# Mutating a nanobody against methyltransferase D

The surface this nanobody covers is a largely hydrophobic patch of strands and loops near the C-terminus of ribosomal RNA small subunit methyltransferase D from Buchnera aphidicola. The complexes are models, and every binding outcome drawn from them is a prediction, not a measurement.

Target sequence: MEMILKKNIIIRITGGKLNTQKIYTQRNLYMRPTTSIIREVLFNWLKNYIQQSYCLDCFSGSGILSFESVSRGASCVVSLDIKKKNVINIKNNISRLLINNIQFFHTNTLKWLKKSHQLFDIIFIDPPFYLNLVNITIDLIQKNNLLKNNSLVYIEYNIKKEVLSIPLNWTLYKIKKKKDKVFVLYKIFLKL

Starting nanobody: QVQLVETGGGLVQAGGSLRLSCVASGGTVEDYSVGWFRQAPGKERDFVAGIAGLVNIIYYQDSVKGRFTISRDNAKNTVYLQMNSLKPEDTAVYYCKASLNYQPYEVGPDDVWGRGTLVTVSS

Numbering is sequential along each chain, with no antibody scheme, and every residue numbered above 123 is the target's. The binder's CDR2 pairs backbone to backbone with target L164 and I166, while CDR3 and the framework meet L168, L172 and I175. Each variant is built on and compared with the current lead, initially the starting nanobody.

## 1. L54G, I58M and Y102I

Binder L54 grazes target I159 and K177, I58 rests on V163 while pairing with the target backbone, and Y102 lies against I175. What happens when they become glycine, methionine and isoleucine?

The calculation disfavors this variant. G54 makes a backbone hydrogen bond to K177, M58 keeps the old contacts, and I102 touches L172 as well as I175. These contacts do not explain the decline.

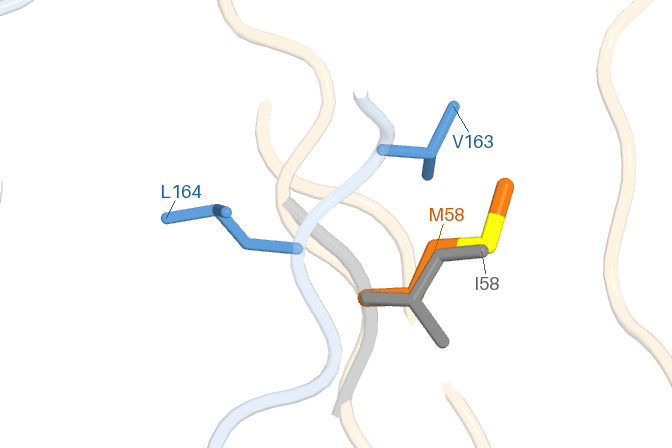
I58M beside target V163 and L164, with the old side chain in gray, the new one in orange and target residues in blue. Here and below, any dashes link polar atoms that lie close in one sampled model; the discussion ignores those that don't recur across predictions.

## 2. Y59W

Y59 in CDR2 packs against target I166 and L168 and hydrogen-bonds to Y186. Can a larger aromatic take its place?

Tryptophan is strongly disfavored, and no reliable complex emerges. It lacks tyrosine's hydroxyl, and its double ring may fit the site poorly.

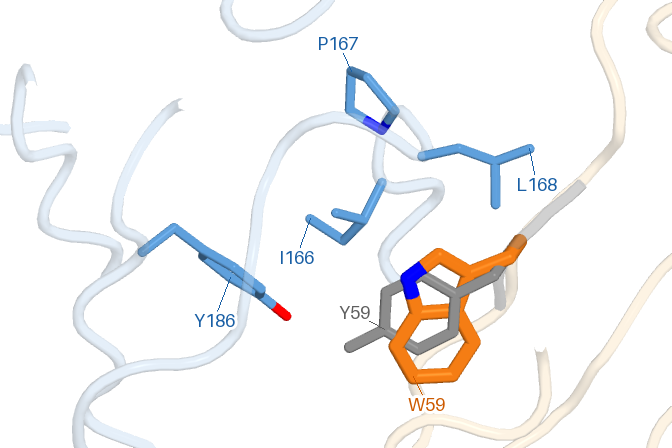
Y59W with target I166, P167, L168 and Y186.

## 3. V55S and Y105E

Binder V55 nestles against target I175 and V182, its backbone bonded to Y157, while Y105 in CDR3 leans on L168. How do polar replacements fare?

They are strongly disfavored by the calculation, which cannot place the binder with confidence. Both mutations take hydrophobic surface away from hydrophobic partners, so either could be responsible.

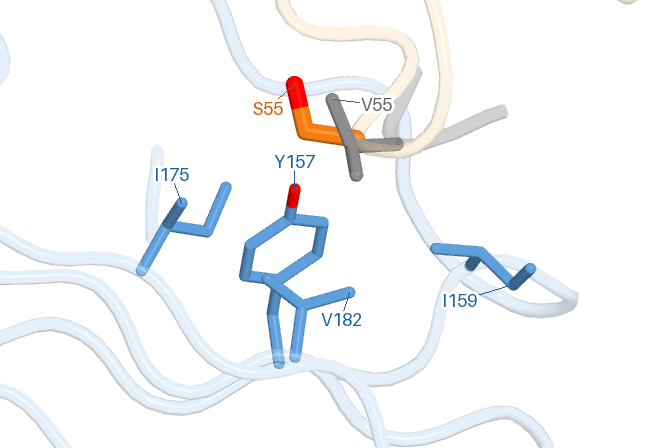
V55S, laid onto the earlier design's pose, with target Y157, I159, I175 and V182.

## 4. A52T, L54G and I58L

Binder A52 has no steady contact, L54 only brushes target I159 and K177, and I58 sits on V163. What does reshaping all three do?

This combination is disfavored. T52 stays clear of the target, G54 makes only glancing contact, and L58 keeps isoleucine's partners. Binder K65 even gains a salt bridge to target D139, so the contacts leave the result unexplained.

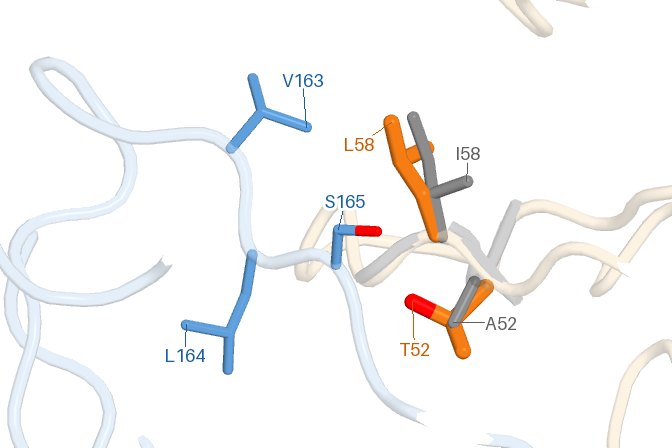
I58L and A52T, with target V163, L164 and S165.

## 5. Y59E

Binder Y59 offers a ring to target I166 and L168 and a hydrogen bond to Y186. Can glutamate stand in?

The calculation strongly disfavors it and finds no dependable pose. Glutamate can accept hydrogen bonds, but losing the ring and setting a charge against hydrophobic side chains is probably costly.

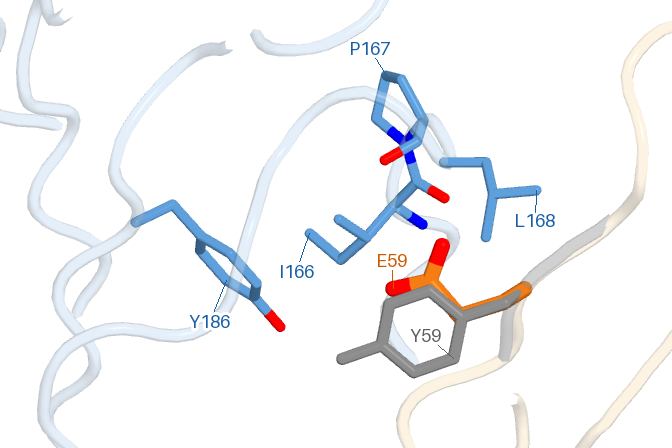
Y59E, laid onto the earlier design's pose, with target I166, P167, L168 and Y186.

## 6. L54D

L54 in CDR2 makes only slight contact with target I159 and K177. How does an acidic side chain do here?

Aspartate is strongly favored by the calculation, and this variant becomes the current lead. D54 forms a salt bridge with K177, packs against it and hydrogen-bonds to it through the backbone. The gain in predicted binding likely comes from giving the lysine's positive charge a partner, which leucine cannot do.

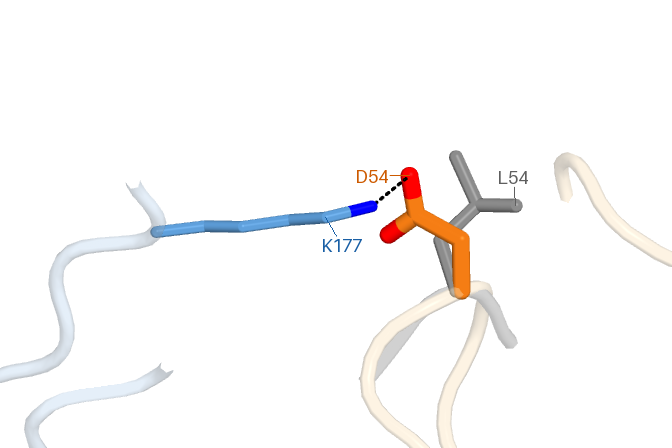
L54D with target K177.

## 7. D54I and Y105W

Binder D54 now pairs with target K177, and Y105 rests on L168. What follows from isoleucine and tryptophan at these positions?

The pair is strongly disfavored, and the modeled pose becomes uncertain. Isoleucine cannot form the salt bridge, a likely cause, though tryptophan's bulk may contribute.

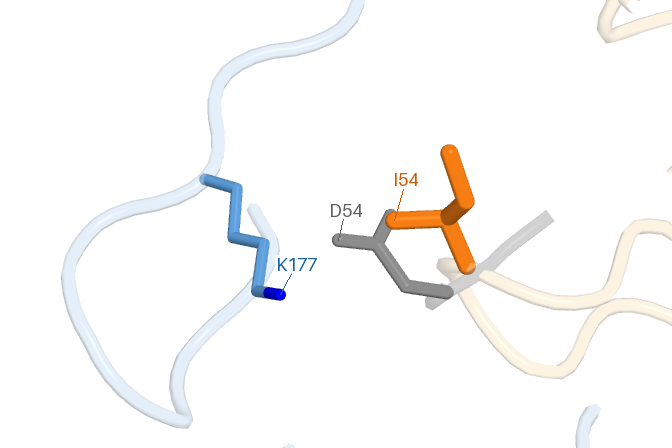
D54I with target K177.

## 8. I58V and Q103R

Binder I58 packs on target V163 amid the backbone pairing, and Q103 in CDR3 touches L172. What comes of shortening the first and making the second an arginine?

The calculation favors the result, so the current lead now carries D54, V58 and R103. V58 keeps its predecessor's contacts and adds S165. R103 hydrogen-bonds to the backbone of L172, and binder Y102 now packs against that leucine. This variant alone cannot tell which mutation matters.

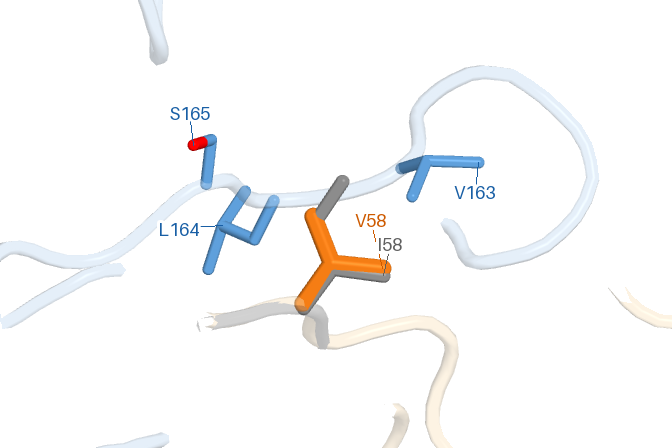
I58V with target V163, L164 and S165.

## 9. V58L and Y59H

Binder V58 touches target V163 and S165, while Y59 spans I166, L168 and Y186. Do leucine and histidine suit this stretch?

They are disfavored by the calculation. L58 loses S165, and H59 keeps the packing but hydrogen-bonds to the I166 backbone instead of Y186. Nearby, D54 loses its backbone bond to K177, and binder N56 loses touch with I159. The missing link to Y186 may matter, but it is not isolated.

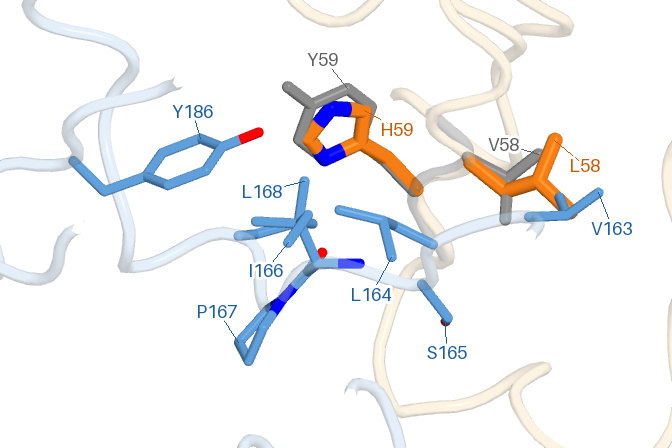
V58L and Y59H with target V163, L164, S165, I166, P167, L168 and Y186.

## 10. V58I

Binder V58 lies against target V163 and S165. What does restoring isoleucine do?

The calculation shows no real preference, and the current lead keeps valine. I58 preserves the backbone pairing and V163 packing, while the S165 contact and N56's contact with I159 lapse at little apparent cost. Because this undoes half of variant 8, Q103R probably supplied that gain.

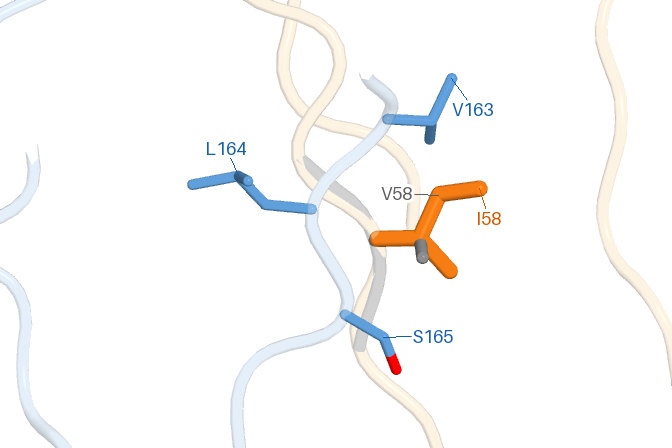
V58I with target V163, L164 and S165.

## 11. D54Y and V55I

Binder D54 holds target K177, and V55 contacts Y157, I175 and V182. Is there room for larger side chains at both?

This variant is strongly disfavored. Y54 merely skims I159 and K177, and N56 comes off I159. Since I55 retains all of valine's contacts, the lost salt bridge is the likelier cause.

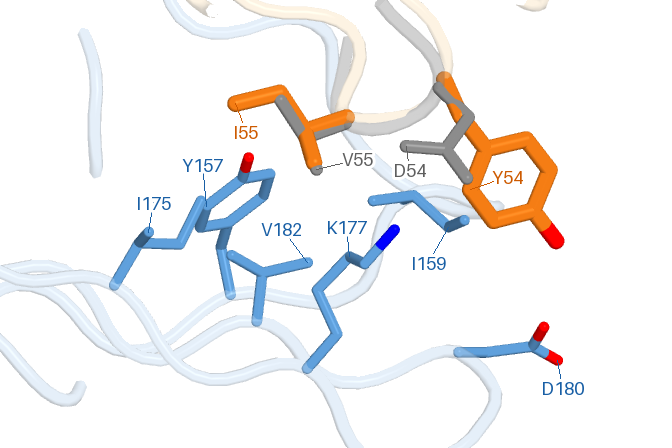
V55I and D54Y with target Y157, I159, I175, K177, D180 and V182.

## 12. A52T, N56K and V58I

Binder A52 makes no lasting contact, and V58 touches target V163 and S165. N56 packs on I159 and V163, hydrogen-bonds to the I159 backbone and pairs with L164. How do threonine at 52, lysine at 56 and isoleucine at 58 combine?

They are neither favored nor disfavored, so the current lead stands. T52 remains out of contact, K56 gives up the bond to I159, and I58 drops S165. Packing of D54 on K177 and of binder I57 on Y157 also fades. The backbone pairing survives, which may explain the tolerance.

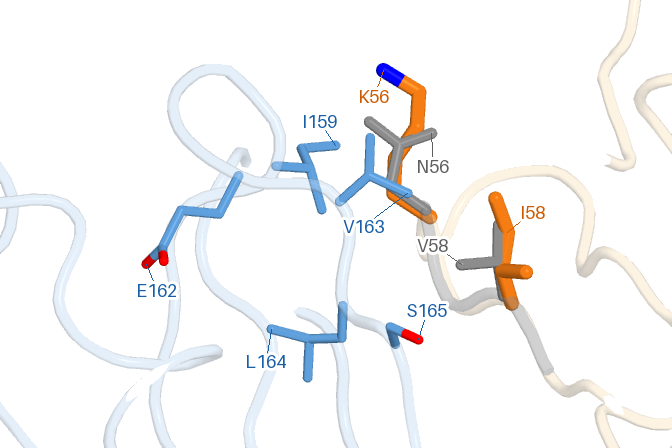
N56K and V58I with target I159, E162, V163, L164 and S165.

## 13. D54N and Y105W

Binder D54 forms a salt bridge with target K177, and Y105 covers L168. What if aspartate becomes its neutral amide and tyrosine a tryptophan?

The calculation disfavors the pair. N54 keeps the packing and backbone bond to K177 but not the salt bridge, and W105 has no steady contact. Either loss could weaken predicted binding.

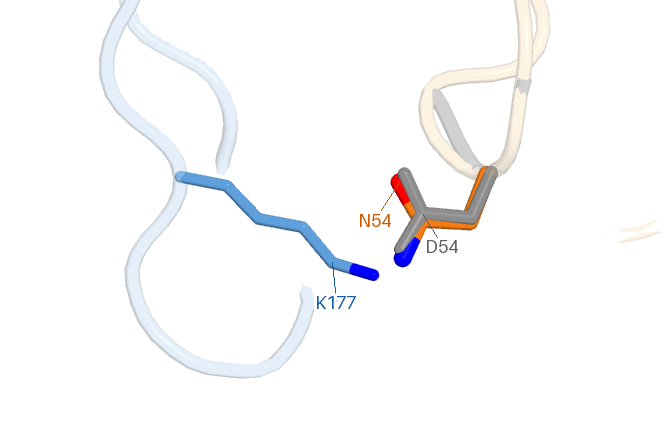
D54N with target K177.

## 14. D54I and N56K

Binder D54 engages target K177, while N56 meets I159, V163 and L164. How do isoleucine and lysine perform together?

They are strongly disfavored by the calculation. I54 still packs on K177, but without the salt bridge or backbone bond. K56 keeps all of asparagine's contacts here and was tolerated in variant 12, which points toward the loss of aspartate.

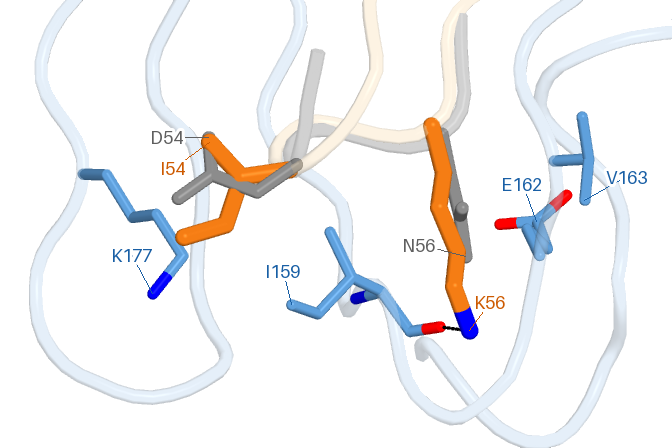
N56K and D54I with target I159, E162, V163 and K177.

## 15. V58M and Y102E

Binder V58 contacts target V163 and S165, and Y102 lies across L172 and I175. Can methionine and glutamate fill these roles?

The calculation strongly disfavors them. M58 loses S165 and E102 loses I175, while D54 and N56 stop packing on K177 and I159, respectively. Trading a ring for a charge on hydrophobic surface is a plausible cause, although methionine may share the blame.

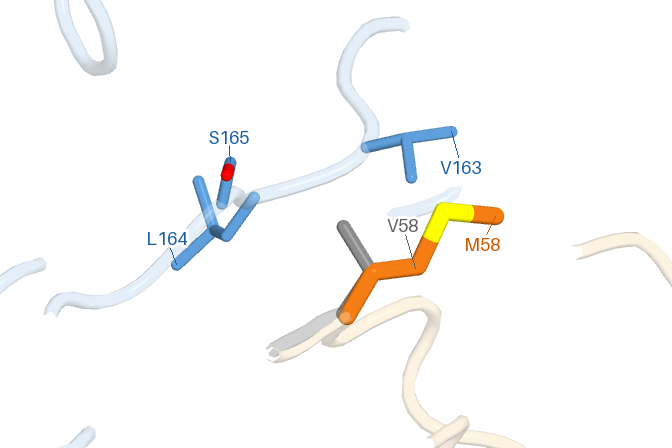
V58M with target V163, L164 and S165.

## 16. I57M, V58A and Y59F

Binder I57 packs on target Y157, L164 and I166, V58 on V163 and S165, and Y59 on I166 and L168 while bonding to Y186. What do three hydrophobic replacements in a row do?

The trio is strongly disfavored. M57 keeps I166 but trades Y157 and L164 for Y186, A58 retains only the backbone pairing, and N56 leaves I159. F59 still packs but has no hydroxyl for Y186. These losses probably add up.

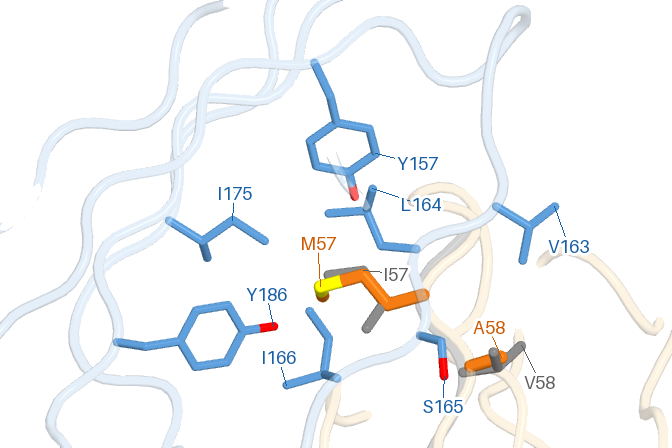
I57M and V58A with target Y157, V163, L164, S165, I166, I175 and Y186.

## 17. V55I, N56K and D111A

Binder V55 touches target Y157, I175 and V182, N56 meets I159, V163 and L164, and D111 in CDR3 has no steady partner. What is the effect of isoleucine, lysine and alanine here?

This variant is favored by the calculation and becomes the current lead. I55 extends its packing to K177, K56 loses the bond to the I159 backbone, and A111 stays out of contact. Y102 gains a hydrogen bond to K177, with which D54 keeps only its salt bridge. Fuller packing around that lysine may help, but no single mutation can be credited.

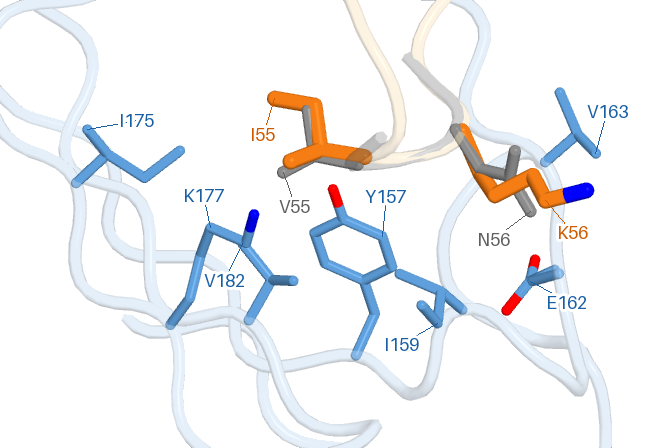
N56K and V55I with target Y157, I159, E162, V163, I175, K177 and V182.

## The best design

Variant 17 is the overall best, strongly favored over the start and modeled with a confident interface. It carries L54D, V55I, N56K, I58V, Q103R and D111A.

Final nanobody: QVQLVETGGGLVQAGGSLRLSCVASGGTVEDYSVGWFRQAPGKERDFVAGIAGDIKIVYYQDSVKGRFTISRDNAKNTVYLQMNSLKPEDTAVYYCKASLNYRPYEVGPDAVWGRGTLVTVSS

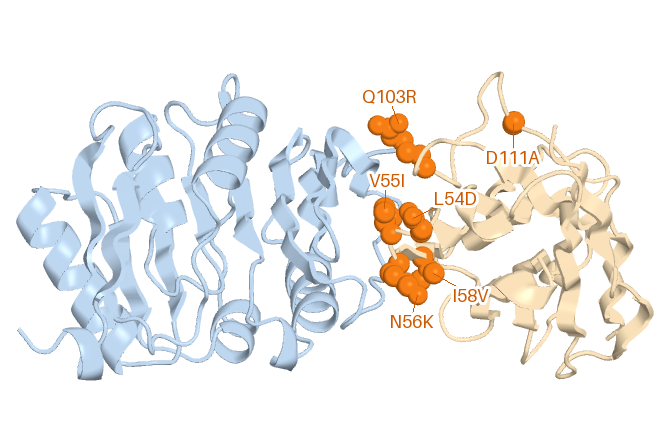
The whole final complex, with the target in pale blue, the binder in pale orange and side chains that differ from the start as orange spheres.

## What this target wants

The predictions most clearly favor aspartate at binder position 54, opposite target K177, and tyrosine at 59, where the ring covers I166 and L168 and the hydroxyl reaches Y186. Between them, they favor branched hydrophobic side chains: valine or isoleucine at 55 and 58, and isoleucine retained at 57. Position 56 accepts asparagine or lysine, and the backbone at 56 and 58 pairs with L164 and I166.

In CDR3, the favored design has arginine at 103, bonding to the L172 backbone, and tyrosines at 102 and 105, covering I175 and L168. Framework F47 and Q61 also touch L168.

The predictions argue against removing the charge at 54 or replacing Y59. They also caution against serine at 55, glutamate at 102 or 105, and tryptophan at 105, though these appear only alongside other mutations.